# Designing a minibinder against a PilT domain protein

The target is a PilT protein domain protein from the Patescibacteria group.

Target sequence: MNRAIVDTNALVGFLVRGESALDYGLQKYDQLVVPTQVIFEAVYILGKEYGVDRGELVDLIVKVLRQDRIESERVIVLNTLLKYRDNRNLSLVDCYLWGLAQEMKCDILTADKKLAKHLLK

Starting binder sequence: MSRERRGFSERPRELAESILKKIERKMKRGGRNPNIVILDFFFDVKDQGFTPDELRYLVDALRELRKNSEKRESIDRIIAYLLRLAR

In silico complex, binder last:
Amino acid sequence: MNRAIVDTNALVGFLVRGESALDYGLQKYDQLVVPTQVIFEAVYILGKEYGVDRGELVDLIVKVLRQDRIESERVIVLNTLLKYRDNRNLSLVDCYLWGLAQEMKCDILTADKKLAKHLLK
Amino acid sequence: MSRERRGFSERPRELAESILKKIERKMKRGGRNPNIVILDFFFDVKDQGFTPDELRYLVDALRELRKNSEKRESIDRIIAYLLRLAR
Repeated sequence: MNRAIVDTNALVGFLVRGESALDYGLQKYDQLVVPTQVIFEAVYILGKEYGVDRGELVDLIVKVLRQDRIESERVIVLNTLLKYRDNRNLSLVDCYLWGLAQEMKCDILTADKKLAKHLLK
Repeated sequence: MSRERRGFSERPRELAESILKKIERKMKRGGRNPNIVILDFFFDVKDQGFTPDELRYLVDALRELRKNSEKRESIDRIIAYLLRLAR
């Protein structure tokens, strides 16, 4: 049983340029680990550098993360991405804080009144 | 054409035409990355569990539609994904 960690360039290249590193990784390894930070960096790059619509981007990434041999913080990340898709005024980090709080059933400590107000919704 | 004379299921051809229309529609809306559309389609096809032979029929239908398409490169990429799945 062997694993590899997917870096941001391999994920982005697969998603927007059709590069085969991720495909070949699935042939070579039993599991591909996609770290949360890599997923979030890819979301940022695809949105800002490639102009991909947030809805299309989230929907595709969710499909990728649900693949059997793709390992991630799936529950937290899926909740984060869906919150992010549905709340165009929230940053991805804010949605991640919300996703963590939901999973851990705890409050978010913040001095930012705008953040606290948005996360209650 | 040569493989689809009579008695063949219309499902792969209909699916290939639907794929092409979806890609052309999304691309005409502007600013859309073509590979995002291709992968969205590919994962939907993968989830349907087509047999390798069914996938090869779909590829044949896509090759026919490619001849008159403005999006030949996108079709070629779809074909490459489907052939890898059909292995």

Every structure and binding effect here is a computed prediction, presumably reasonable but never measured.

## Trial 1

Are the binder mutations Lys46→Leu/Arg84→Ile good or bad for binding? Very bad, by prediction. Lys46 hydrogen-bonds to target Gln67 and Arg84 forms a salt bridge with target Asp23, which hydrocarbon side chains cannot do. The variant cannot be placed reliably, so the starting design remains the reference, the best so far.

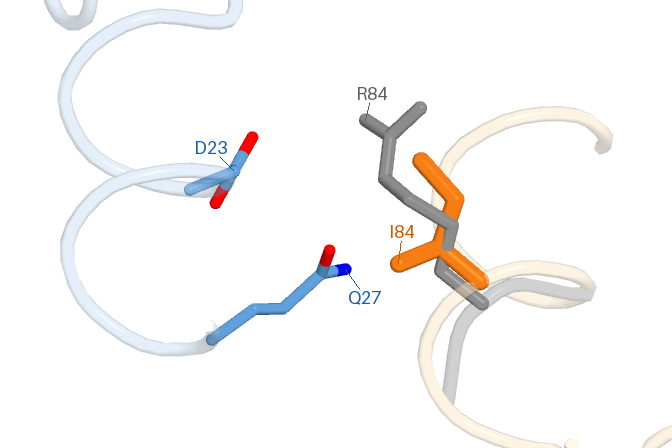
Arg84→Ile near target Asp23 and Gln27, overlaid on the earlier pose, with the old side chain gray, the new orange and target residues blue. The close-ups each come from a single predicted structure, whose polar contacts are dashed; the description keeps to bonds found in a majority of the models.

## Trial 2

Does Asp40→Ser/Leu83→Glu make the binder bind better? Yes, predicted binding rises, making this the reference. In helix 2, Ser40 replaces a salt bridge to target Lys63 with a hydrogen bond, while position 83 makes no lasting contact either way. The contacts leave the gain unexplained.

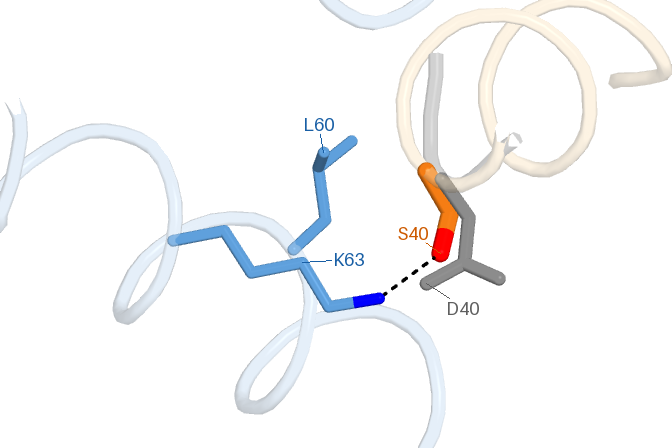
Asp40→Ser beside target Leu60 and Lys63.

## Trial 3

Would you expect Asn35→Val/Ser40→Asn to push affinity up or down? Far down, by prediction, with no dependable binding position. Valine cannot reproduce Asn35's hydrogen bonds to the target backbone at Phe14 and Leu15, a likely cost, though Asn40 may contribute.

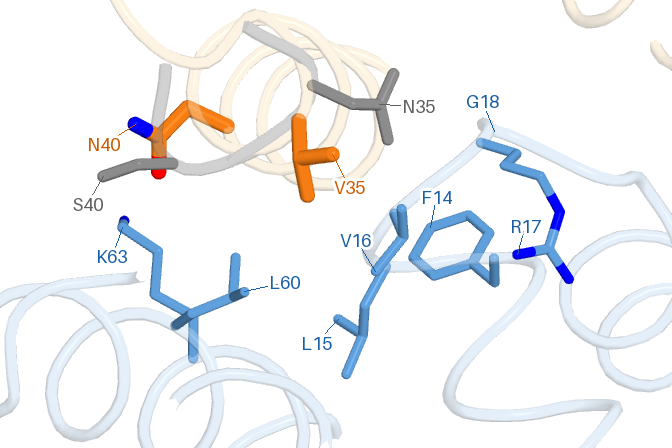
Asn35→Val/Ser40→Asn with target Phe14, Leu15 and Lys63.

## Trial 4

Is Arg32→Leu/Leu39→Tyr good or bad for binding? The prediction is very bad, and the binder's placement uncertain. Arg32 only grazes the target, but Leu39 nestles against target Phe14, Leu15 and Leu60, where a larger, more polar tyrosine may not fit.

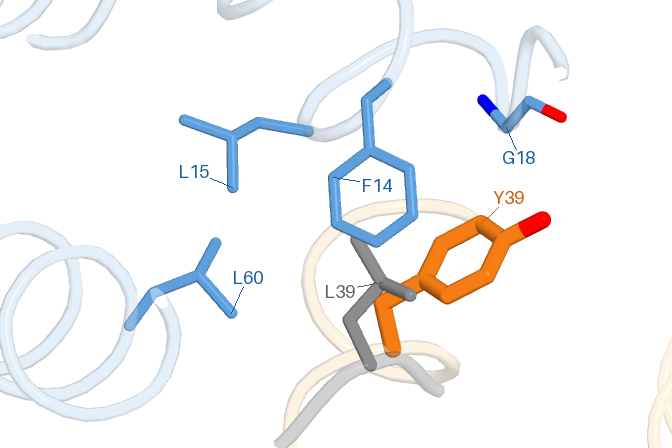
Leu39→Tyr among target Phe14, Leu15 and Leu60.

## Trial 5

Does Ile36→Met/Tyr81→His improve binding? Yes, modelled binding improves, and both mutations join the reference. Met36 gives up target Leu15 but reaches target Leu46 and Leu57, suggesting that a long, flexible side chain suits this hydrophobic patch. Position 81 stays peripheral, though its share cannot be separated.

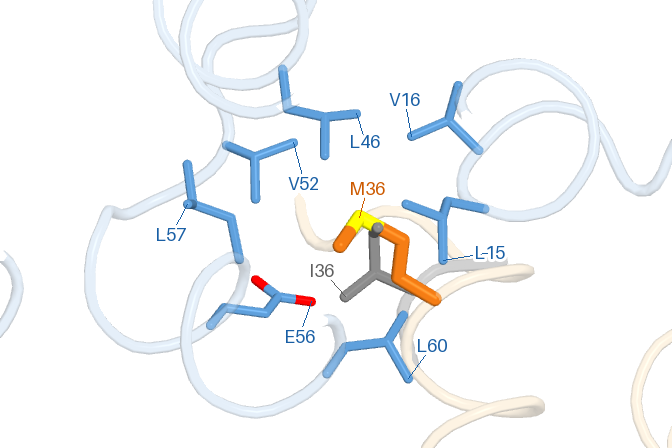
Ile36→Met among target Val16, Leu46, Val52, Leu57 and Leu60.

## Trial 6

Which way does Asn35→His/Arg84→Ile move affinity? Sharply down, as computed. His35 lies against target Val16, Arg17 and Gly18 without asparagine's backbone hydrogen bonds, and Ile84 touches target Asp23 without pairing with its charge. Either loss could matter.

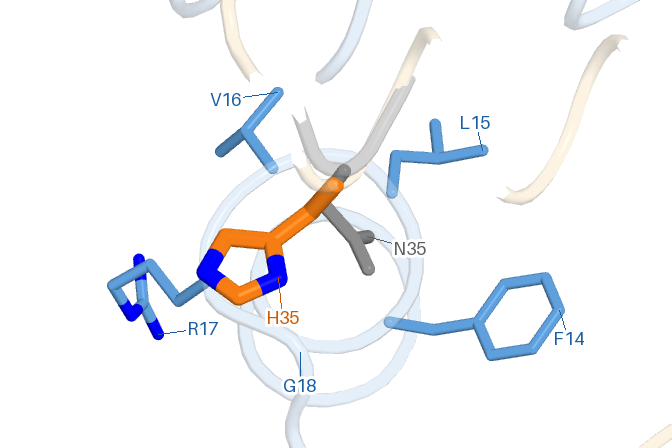
Asn35→His beside target residues Phe14 through Gly18.

## Trial 7

Good or bad for binding: Asn35→Leu/Met36→Trp? Very bad, the prediction says, and no convincing complex emerges. Leucine lacks the amide that bonds to the target backbone, and tryptophan may be too bulky for methionine's place by target Val52 and Leu60.

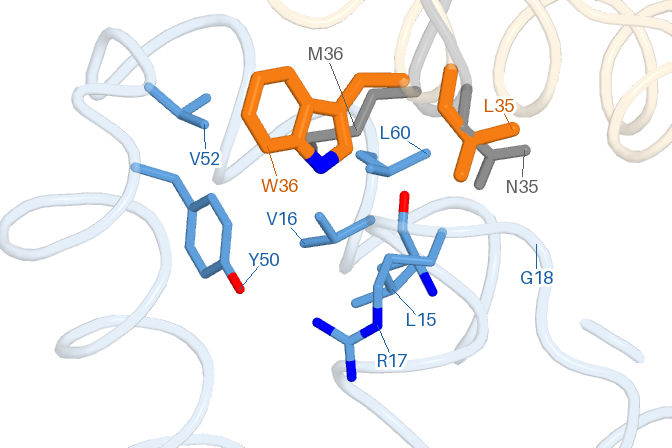
Asn35→Leu/Met36→Trp near target Leu15, Val16, Val52 and Leu60.

## Trial 8

Does Lys46→Arg/Asp47→Glu strengthen binding? No, predicted binding weakens. Both original residues hydrogen-bond to target Gln67, whereas Arg46 only brushes it and Glu47 makes no lasting contact. The charges are unchanged, so length and shape probably matter here.

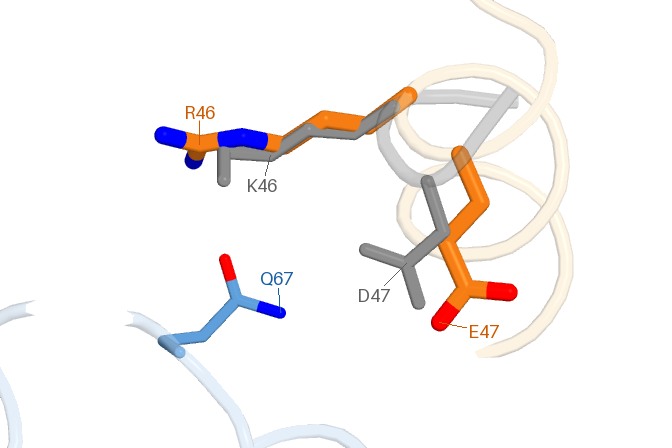
Lys46→Arg/Asp47→Glu beside target Gln67.

## Trial 9

Do you expect Met36→Ile/Asp47→Glu to raise or lower affinity? It lowers the modelled affinity. Ile36 regains target Leu15 but loses target Leu46 and Leu57, while Glu47 again drops the bond to target Gln67. Both mutations may contribute.

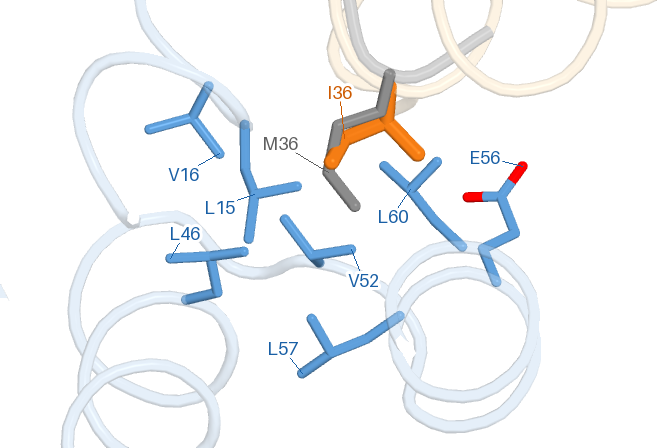
Met36→Ile among target Leu15, Leu46, Val52 and Leu57.

## Trial 10

Is Met27→Leu/Arg87→Ala good or bad for binding? Good, by prediction, and this becomes the reference. Neither position, in helix 1 or at the chain's end, steadily touches the target before or after. Ser40 gains a backbone hydrogen bond with target Lys63, so the benefit may be indirect.

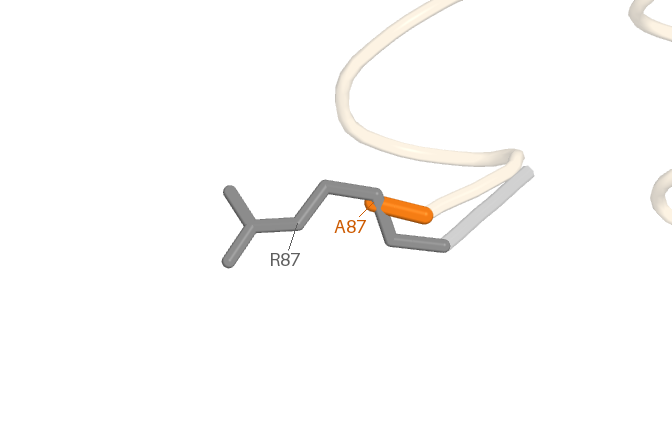
Arg87→Ala, with no target residue close enough to draw.

## Trial 11

Does Arg32→Glu/Asn35→His make binding tighter? No, it is predicted to be weaker. In the binder's loop, Glu32 turns a salt bridge with target Glu56 into a meeting of negative charges, presumably repulsive. His35 again forfeits the bonds to the target backbone.

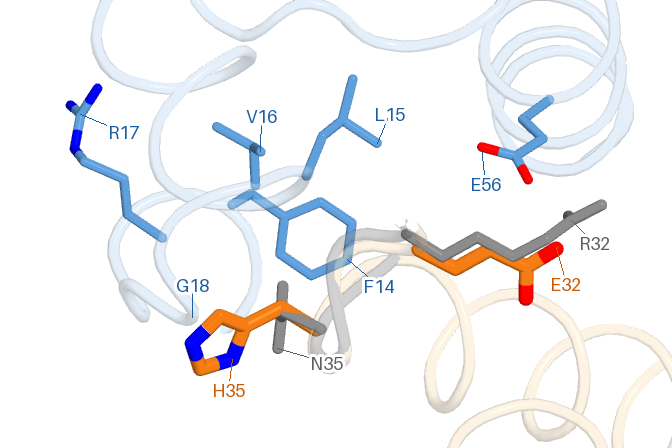
Arg32→Glu/Asn35→His with target Glu56 and Phe14 through Gly18.

## Trial 12

Would Lys46→Leu/Leu85→Val send affinity up or down? Down, as modelled. Leu46 loses the hydrogen bond to target Gln67, and position 85 stays off the interface. New bonds from binder His81 and Arg84 to target Asp23 apparently fail to compensate.

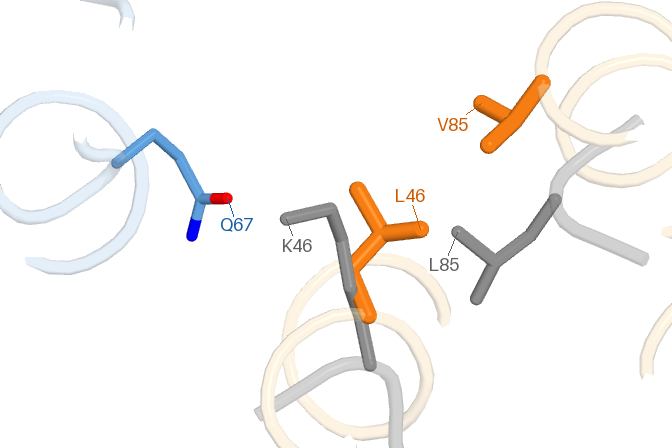
Lys46→Leu/Leu85→Val with target Gln67.

## Trial 13

Does Leu39→Ala/Arg56→Lys help or harm binding? It greatly harms predicted binding. The short Ala39 no longer reaches target Leu60, and binder Asn35 shifts its bonding from target Phe14 and Leu15 to Val16. Position 56, in helix 3, has no stable contact, making alanine the likelier cause.

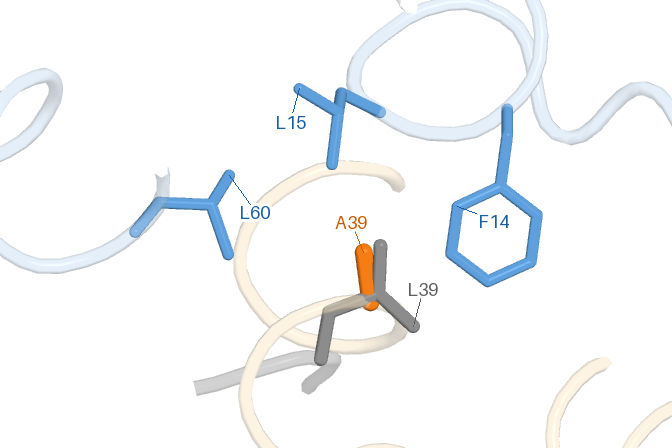
Leu39→Ala among target Phe14, Leu15 and Leu60.

## Trial 14

Does Lys46→Leu/Arg84→Ile improve the current reference? No, computed binding is far worse. Ile84 rests against target Asp23, Tyr24 and Gln27, a surface arginine only skims. However, Leu46 loses the bond to target Gln67, and Asn35 loses those to target Phe14 and Leu15. Extra contact from helix 4 seems a poor exchange.

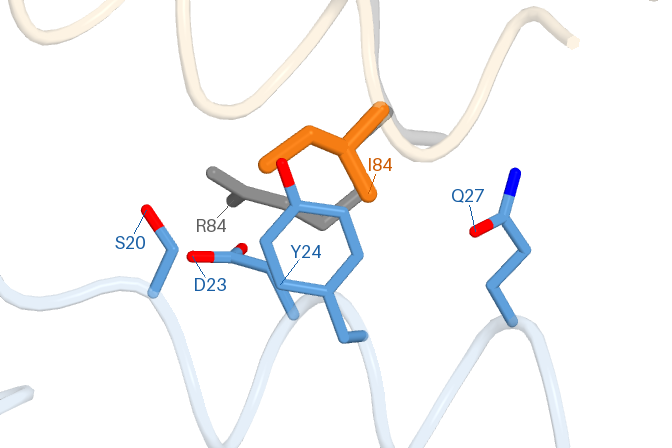
Arg84→Ile near target Asp23, Tyr24 and Gln27, with the old binder overlaid on the new pose.

## Trial 15

In which direction does Asn35→Thr/Phe43→Val push affinity? Steeply down, by prediction, leaving no trustworthy arrangement. Phe43 spans target Phe14, Leu60, Lys63, Val64 and Gln67, probably too broad a surface for valine. Threonine may also be too short to replace Asn35.

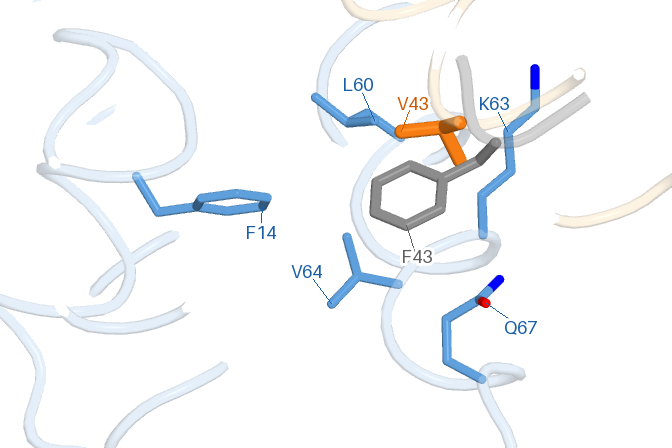
Phe43→Val overlaid on the earlier pose, near target Phe14, Leu60 and Val64.

## Trial 16

Good or bad for binding: Asn33→Trp/Phe43→Ser? Very bad, as computed, with the binding geometry unresolved. Tryptophan may disrupt the loop's hydrogen bond to the backbone of target Val16, while serine removes the ring that covers target Phe14 and Leu60.

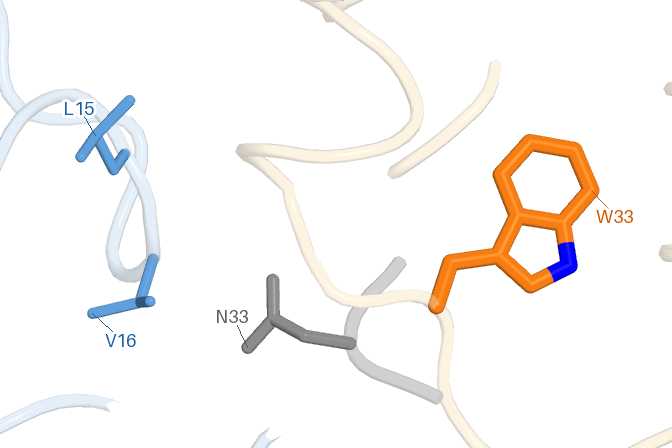
Asn33→Trp overlaid on the earlier pose, beside target Leu15 and Val16.

## Trial 17

Does Asn35→His/Leu39→Ala give better binding? No, predicted binding falls. His35 loses the bonds to target Phe14 and Leu15, and Ala39 loses target Leu60. The drop is milder than in trial 13, perhaps because binder Met36 gains a backbone hydrogen bond with target Leu15.

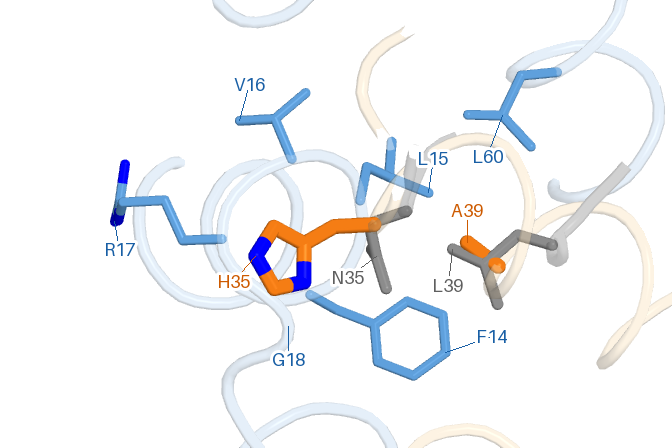
Asn35→His/Leu39→Ala with target Phe14 through Gly18 and Leu60.

## What this target wants from a binder

The best design comes from trial 10. It carries Met27→Leu/Ile36→Met/Asp40→Ser/Tyr81→His/Leu83→Glu/Arg87→Ala and is predicted to fare far better than the start, with a confidently modelled interface.

Final sequence: MSRERRGFSERPRELAESILKKIERKLKRGGRNPNMVILSFFFDVKDQGFTPDELRYLVDALRELRKNSEKRESIDRIIAHLERLAA

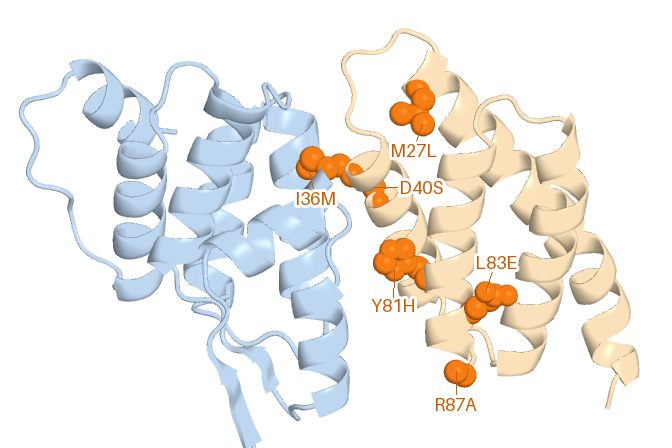
The final complex, with the target pale blue, the binder pale orange and mutated side chains as orange spheres.

The predictions favor a hydrophobic face on binder helix 2, with flexible Met36, Leu39 and aromatic Phe43 covering the target patch around Phe14, Leu15, Val16 and Leu60. Beside it, they favor asparagines at binder positions 33 and 35 to hydrogen-bond with the target backbone.

Around the edge, they favor polar partners: Arg32 for target Glu56, Ser40 and Asp44 for target Lys63, and Lys46 and Asp47 for target Gln67.

They disfavor designs that replace binder Asn35, shrink Leu39 or Phe43, put large rings at 33, 36 or 39, reverse the charge at 32, alter Lys46 or Asp47, or place isoleucine at 84. Because the mutations come in pairs, each single-position preference remains an inference.